# Minibinder design review: methylated-DNA-[protein]-cysteine S-methyltransferase DNA binding domain

The target is a methylated-DNA-[protein]-cysteine S-methyltransferase DNA binding domain-containing protein from the Terrabacteria group.

Target sequence: MTPEEYVEEVLALVERIPSGRVMSYGAIADYLADRSGRSSARLVGSIMAKYGGPVPWHRVVNNAGRVVPGHELEAMARLIAEATPMRNGRVDMRHAAWSPDLAG

Starting binder: DEVTIIRDGDYVRVTLRIKTGNKRITFQLVIDDDDDDDNRTVTFQAAEIDEDGKPKLSAIGTYKVSKDESIKDIVKEALKKADVDRIKDFELQ

Predicted structure:
């Protein structure tokens, strides 16, 4: 998989995240690892920072449910408006995490 | 639907969608049991959206309630704490 193909796969996966659900950077990396041969949450984060503007970037959070640094108020507002499960000022990953394999 | 309640053990989440004038508000609260058996912790947040506008965070807070307090009364108090007075239709009492 070329670097350009990997970027496209990350963005395409993020487009699939339903309203009210999220994925962590690590979960995205792990989902693509079987086809890409690598799993790097940091690389996914870099891709989102550089190319994520046109996709629902607010639905990508870290594994503790923290929203993207630098855009916290906008991300939180969008997630809350989508009724994304929240707990203790973070996304409630137990209830909000989405898996593409379960299709939903 | 304007109200959703999800229960997972002692954890309760209530989501309300409220229309007032040209705005919609999504309000969510979570009720958790505390380590002391007499209290529960309520965390709430709200975002408002006008017809075509961007969502805006309008309220966030946390407080404790007695474990005997009903979910209905907890929701009413949280709406008051979220400054629902600015959303006139909920401050009719």
């Amino acid at each position: 998989m070329t670097p350009e193909e990997y970027v496209e796969e990350v963005l395409a996966l993020v487009e699939r995240i339903p309203s009210g659900r999220v994925m962590s950077y690590g979960a995205i990396a792990d989902y693509l690892a079987d086809r890409s041969g690598r799993s790097s949450a940091r690389l996914v984060g870099s891709i989102m920072a550089k190319y994520g503007g046109p996709v629902p970037w607010h639905r990508v959070v870290n594994n503790a449910g923290r929203v993207v640094p630098g855009h916290e108020l906008e991300a939180m507002a969008r997630l809350i408006a989508e009724a994304t499960p929240m707990r203790n000022g973070r996304v409630d990953m137990r209830h909000a995490a989405w898996s593409p394999d379960l299709a939903g | 639907d304007e109200v959703t309640i999800i229960r997972d053990g002692d954890y309760v989440r209530v989501t309300l969608r409220i229309k007032t004038g040209n705005k919609r508000i999504t309000f969510q609260l979570v009720i958790d049991d505390d380590d002391d058996d007499d209290n529960r912790t309520v965390t709430f947040q709200a975002a408002e959206i006008d017809e075509d506008g961007k969502p805006k965070l309008s309220a966030i807070g946390t407080y404790k309630v007695s474990k005997d307090e009903s979910i209905k009364d907890i929701v009413k108090e949280a709406l008051k704490k979220a400054d629902v007075d600015r959303i006139k239709d909920f401050e009719l009492q």

Every structure and binding outcome here is a computed prediction, not a measurement.

## The target helix and the loop beyond it

Step 1 makes the mutation L57→K, and the model finds the variant far less likely to bind than the starting design. L57, on the binder's fifth strand, only grazes target A77 and I80. With lysine, the complex cannot be placed reliably, so the new contacts are unknown. A charge may be poorly tolerated beside this nonpolar helix surface. The starting binder remains the working design.

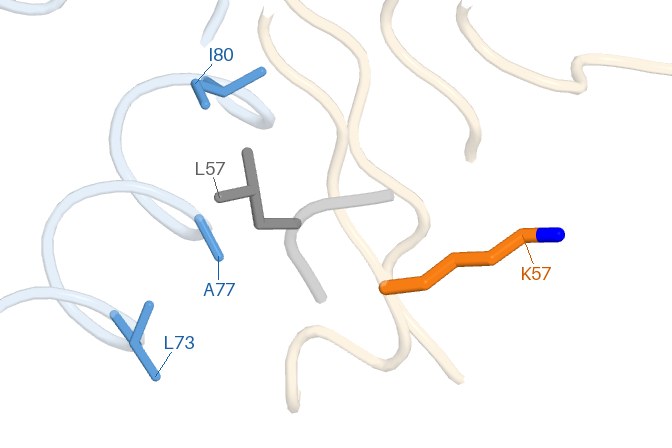
L57→K near target L73, A77 and I80, with the old side chain in gray, the new one in orange and target residues in blue. These views use one predicted model apiece and draw its polar contacts as dashes; the text goes by what most predictions agree on, which may be fewer bonds.

Step 2, V30→Y on the third strand, leaves predicted affinity about the same. Where valine just brushes target M86 and R87, tyrosine rests against both and hydrogen-bonds to D92. Binder Q45 also gains a bond to the M86 backbone, while binder Q28 loses contact with P85. The added contacts bring no net benefit, and valine stays.

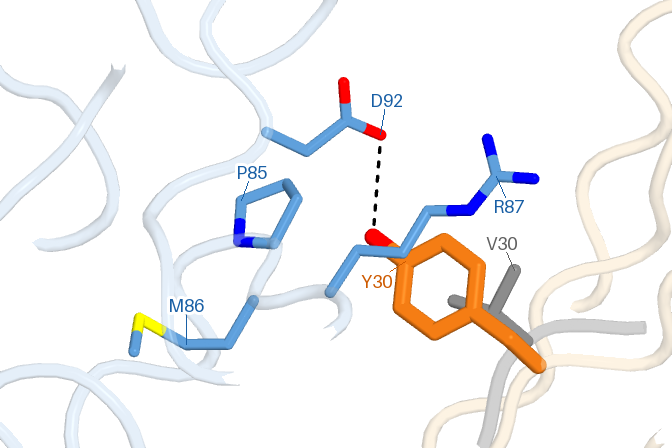
V30→Y with target P85, M86, R87 and D92.

In step 3, A47→S scores below the working design. This fourth-strand alanine sits against target I80 and A81. Serine keeps that packing and adds a hydrogen bond to the A77 backbone, though binder Q28 again leaves P85. The bond may not repay the cost of taking a hydroxyl out of water and into a nonpolar patch. Alanine is retained.

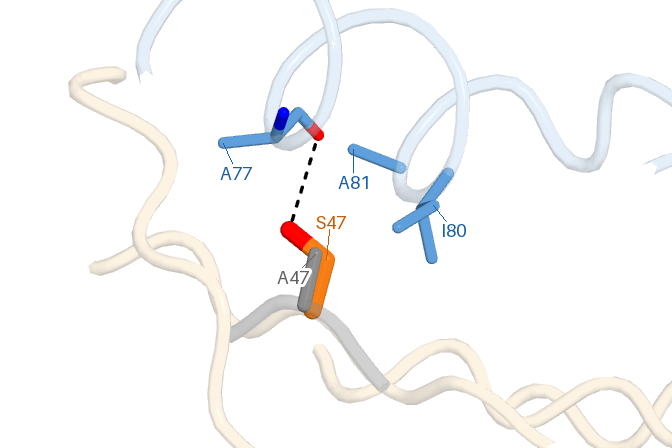
A47→S with target A77, I80 and A81.

Step 4 tries R13→Y on the second strand and is predicted to bind more weakly. Arginine lies against target P85, whereas tyrosine hydrogen-bonds to D92 instead. Binder Y11 loses its own bond to D92, Q28 and Q45 lose packing on P85 and M86 respectively, and V30 gains contact with R87. The ring seems to unsettle its neighbors along the loop, and it is dropped.

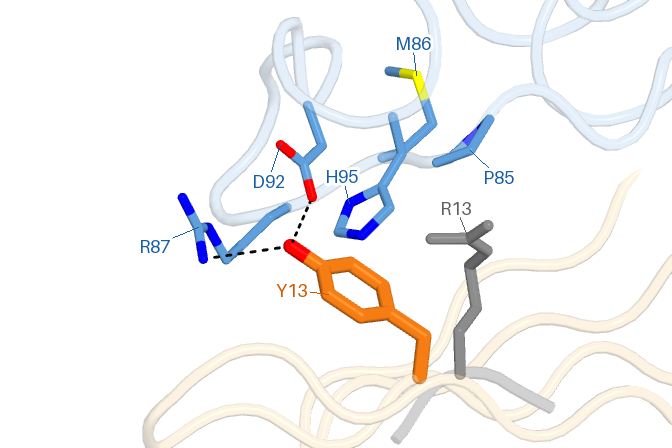
R13→Y with target P85, M86, R87, D92 and H95.

With R13→S in step 5, the design scores level with the working design. Serine makes no lasting target contact, and binder Q28 loses its P85 packing and M86 backbone bond. Binder V30 picks up R87, and I49 replaces P55 against target A81. Arginine therefore looks dispensable at this stage, but with nothing gained it stays.

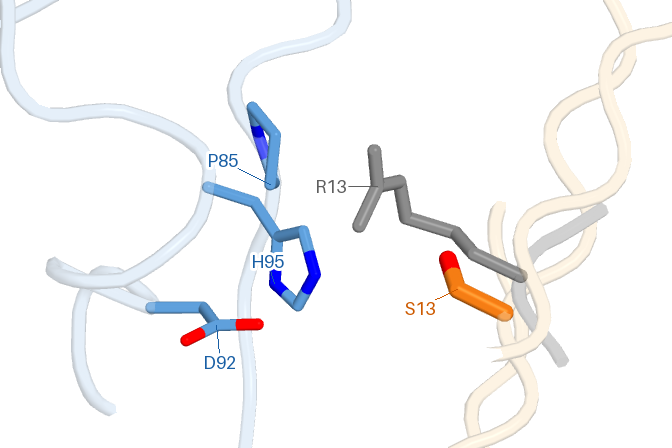
R13→S with target P85, D92 and H95.

## The fourth strand and the target's loop backbone

Step 6 introduces T43→E, and predicted affinity is higher. Threonine only skims target N88, while the longer glutamate hydrogen-bonds to its backbone. Binder I49 also settles against target A81. A carboxylate is a good acceptor for an exposed backbone amide, which plausibly explains the gain. E43 enters the working design.

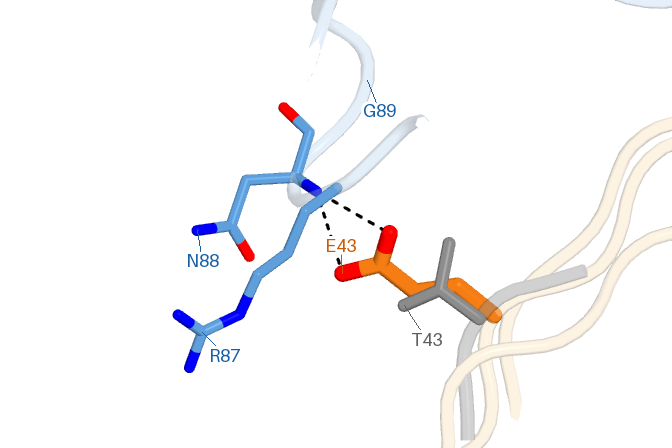
T43→E with target R87, N88 and G89.

Step 7, Q45→Y, is predicted to bind more tightly than that new working design. Glutamine here packs only against target I80. Tyrosine spans I80, M86 and G89 and hydrogen-bonds to the backbone of N88 and G89. Binder E43 gains a salt bridge with R87, and binder I60 meets I80. The ring probably suits this spot because it covers nonpolar surface while carrying a hydroxyl to the loop backbone. Y45 is carried forward.

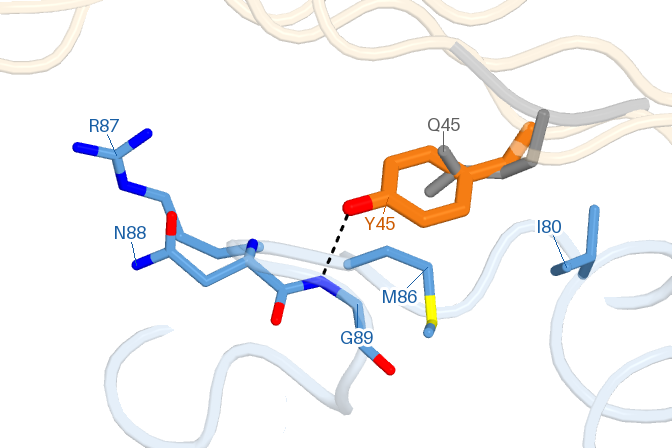
Q45→Y with target I80, M86, R87, N88 and G89.

## The flanks of the binder's sheet

Step 8 pairs R13→E with G53→W, and the result scores far below the working design. By now, R13 also hydrogen-bonds to the target's M86 backbone and forms a salt bridge with D92. Glutamate keeps only the P85 packing, and tryptophan finds no stable contact where glycine grazed target R78. Binder D8 loses its bond to H95, Q28 its P85 contact and E43 its salt bridge. Repulsion from D92 is plausible, but the effects of the two mutations cannot be separated. Neither is kept.

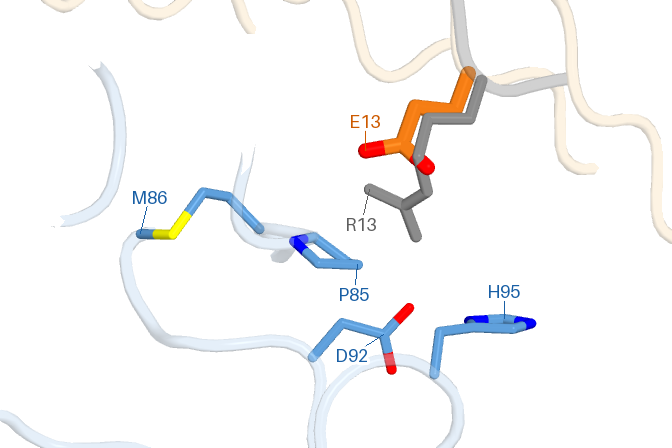
R13→E with target P85, M86, D92 and H95.

Step 9 combines E43→K and L57→W, making the design far less likely to bind, by the model. Before the change, E43 engages target R87 and the N88 backbone, and L57 rests on A77. Afterward, no dependable binding arrangement emerges. Lysine could repel R87, and tryptophan could crowd the helix, so either or both may be responsible. The working design is unchanged.

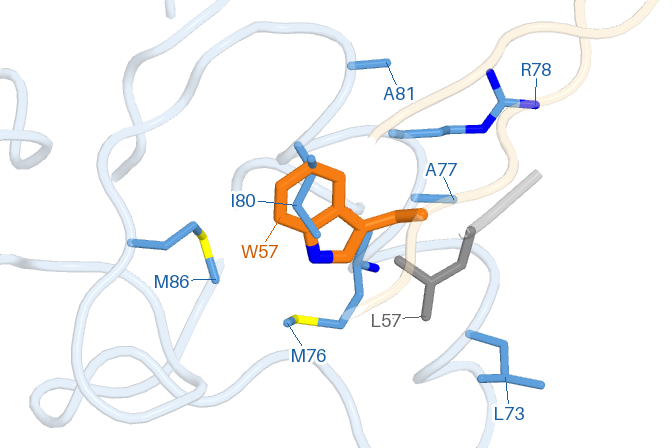
L57→W, with the variant overlaid on the earlier design's pose, near target M76, A77, I80 and A81.

For I6→E in step 10, predicted affinity hardly moves. Neither side chain at this first-strand position holds a contact with the target, so the new charge has no evident partner. Isoleucine remains.

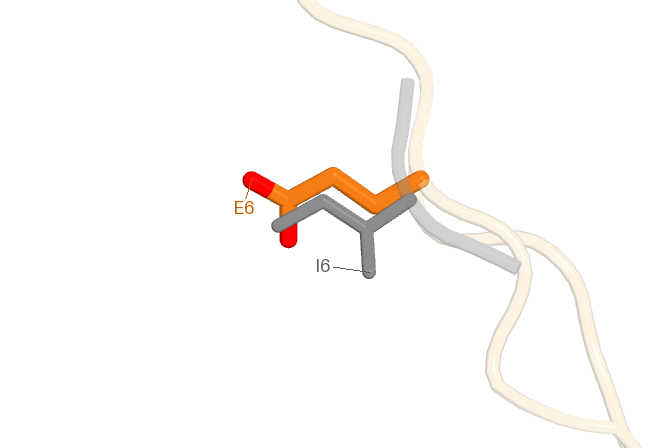
I6→E, with no target residue near enough to be drawn.

Step 11, G53→E, scores on a par with the working design. Glycine lies at the fringe of target R78, but glutamate forms no persistent contact, so the nearby opposite charge yields no salt bridge. Binder P55 gains packing on A81 as binder I60 loses I80. The mutation is not adopted.

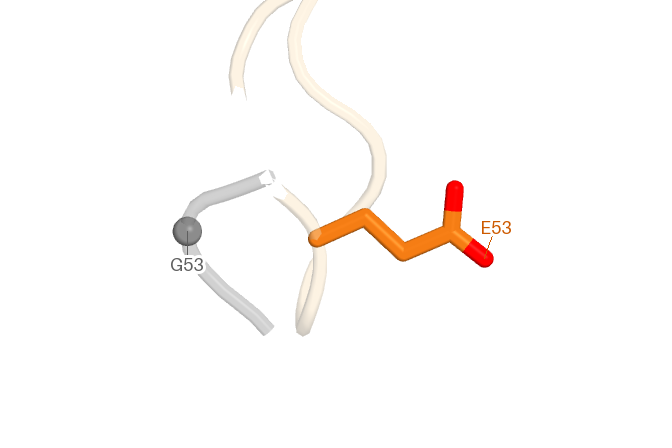
G53→E, with no target residue close enough to appear.

## The helix face and the surface around target D92

Step 12 makes A47→M and is predicted to bind far more weakly. Methionine touches the same target residues as alanine does, A77, I80 and A81, while binder E43 loses its salt bridge. The contacts alone do not explain so large a drop. A long side chain may hold the sheet away from the helix, and together with the serine result this suggests a site for something both small and nonpolar. Alanine stays.

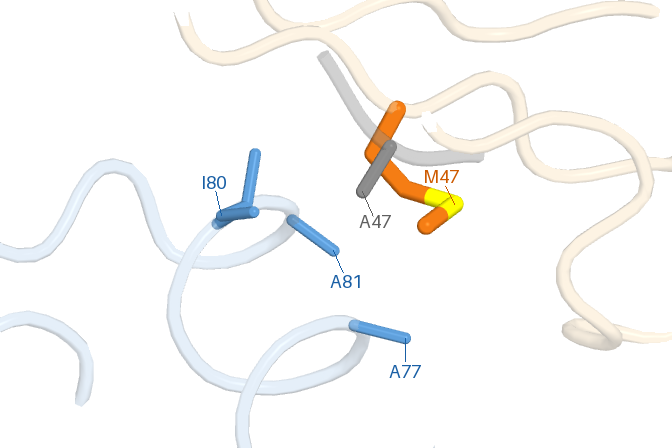
A47→M with target A77, I80 and A81.

Predicted affinity is lower with R13→L in step 13. Leucine preserves the packing on target P85 but cannot make arginine's bonds to the M86 backbone and D92. Binder Y11 gains packing on H95, while E43 loses its salt bridge and I60 loses I80. Arginine's polar contacts may matter now, although serine was tolerated before they appeared. Alternatively, bulky hydrophobic groups may fit poorly here, as tyrosine also suggests. R13 is retained.

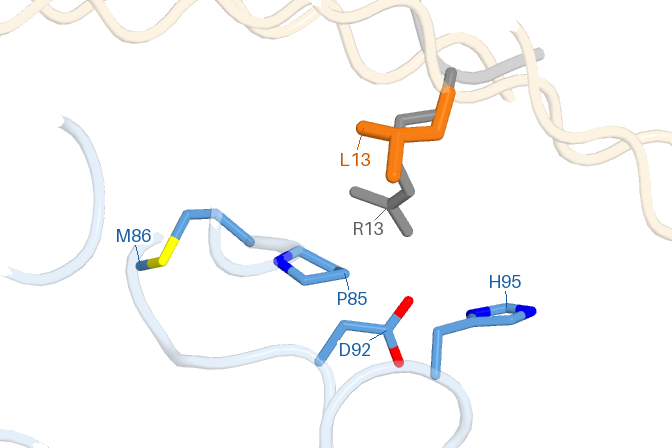
R13→L with target P85, M86, D92 and H95.

Step 14 tests Y11→R, which is about as likely to bind as the working design, by the model. The second-strand tyrosine lies against target R87 and hydrogen-bonds to D92 and H95. Arginine keeps the packing, gives up those bonds and brings a positive charge close to R87, and binder E43 loses its salt bridge. That all this costs so little suggests that the tyrosine's hydrogen bonds contribute little. The working design does not change.

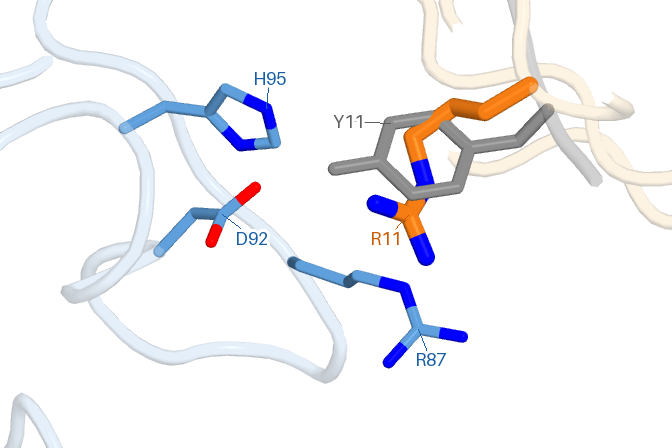
Y11→R with target R87, D92 and H95.

In step 15, Y11→M and T26→V together score above the working design. Methionine keeps the R87 packing without tyrosine's hydrogen bonds. Valine, on the third strand, still rests on target A81 and A83 but lacks threonine's I80 contact and A81 backbone bond. Binder E43 loses its salt bridge, and A47 leaves A77. These losses do not account for the gain. Burying fewer polar groups might help, but neither mutation is tested alone, so the credit belongs to the pair. Both join the working design.

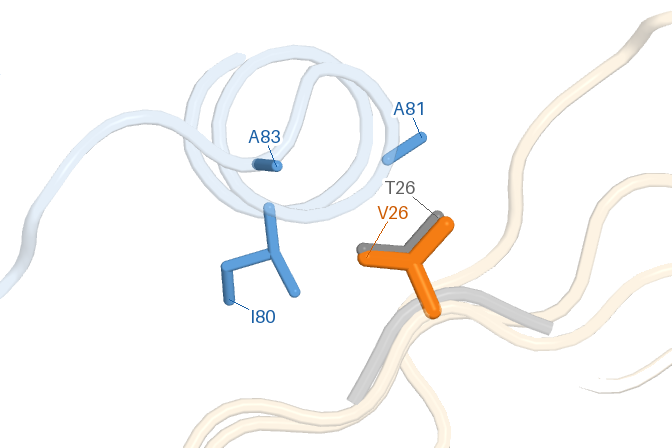
T26→V with target I80, A81 and A83.

## The binder's helix and its fourth and fifth strands

Step 16, I71→L, leaves predicted affinity essentially unchanged. The position lies in the binder's helix, and neither of these similar hydrophobic residues engages the target. Isoleucine is kept.

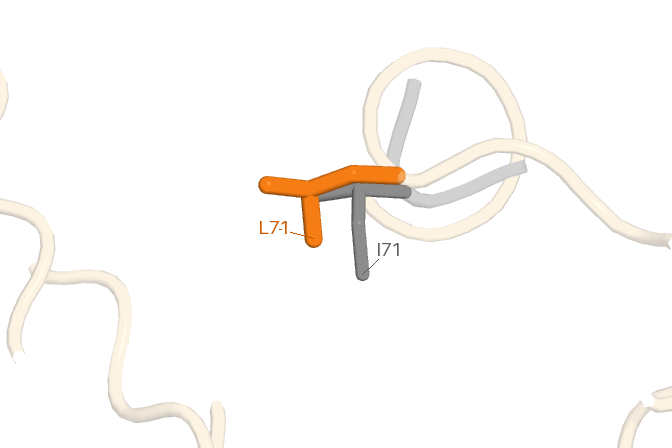
I71→L, with no target residue within drawing range.

Step 17 joins Y45→R with L57→M, and the variant is predicted to bind more weakly. Arginine packs against target M76 and I80, giving up tyrosine's contacts with M86 and G89 and its bonds to the loop backbone. Methionine extends leucine's A77 contact to M76 and I80, and binder E43 gains N88 packing and a G89 backbone bond. Losing the tyrosine is a likely cause, given step 7, but methionine's share is unknown. Both mutations are discarded.

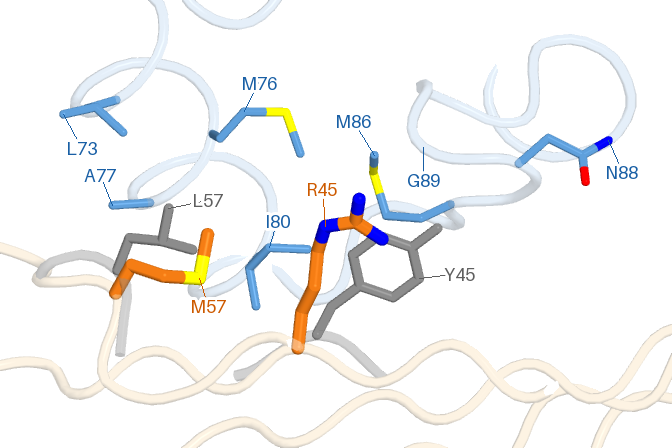
Y45→R and L57→M with target L73, M76, A77, I80, M86, N88 and G89.

## The resulting design and the target's preferences

The best design overall is the one from step 15, carrying Y11→M, T26→V, T43→E and Q45→Y. It scores far above the starting binder, and its interface is predicted with confidence.

Final binder: DEVTIIRDGDMVRVTLRIKTGNKRIVFQLVIDDDDDDDNRTVEFYAAEIDEDGKPKLSAIGTYKVSKDESIKDIVKEALKKADVDRIKDFELQ

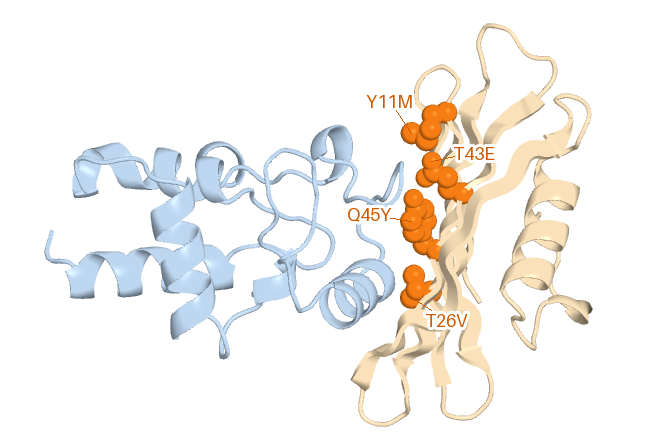
The whole final complex, with the target in pale blue, the binder in pale orange and side chains that differ from the start as orange spheres.

Against the target helix at A77, I80 and A81, the predictions favor a close, nonpolar surface. Binder position 47 does best as alanine, ahead of both a hydroxyl and a longer chain. Leucine is the supported choice at 57, where lysine should be avoided, and tryptophan and methionine appear only in pairs that score lower. Binder V26, I49 and P55 complete this face.

Along the target loop from T84 to G89, the predictions favor side chains that reach the backbone. The clearest cases are tyrosine at binder position 45, bridging helix and loop, and glutamate at 43, whose bond to N88 persists while its R87 salt bridge comes and goes. Binder Q28 also bonds to the T84 and M86 backbone, and D8 and D32 pair with target R94 and R87, though none of these three is tested by mutation.

Near target P85 and D92, the model prefers arginine at binder position 13 to tyrosine or leucine, with serine tolerated early on. Position 11 needs no hydrogen bond in these predictions, and methionine there is favored in combination with V26. The single mutations tried at 6, 30, 53 and 71 offer no predicted benefit. Across this surface, added contacts are a weak guide on their own, and the predictions favor side chains whose size and polarity match the patch they face.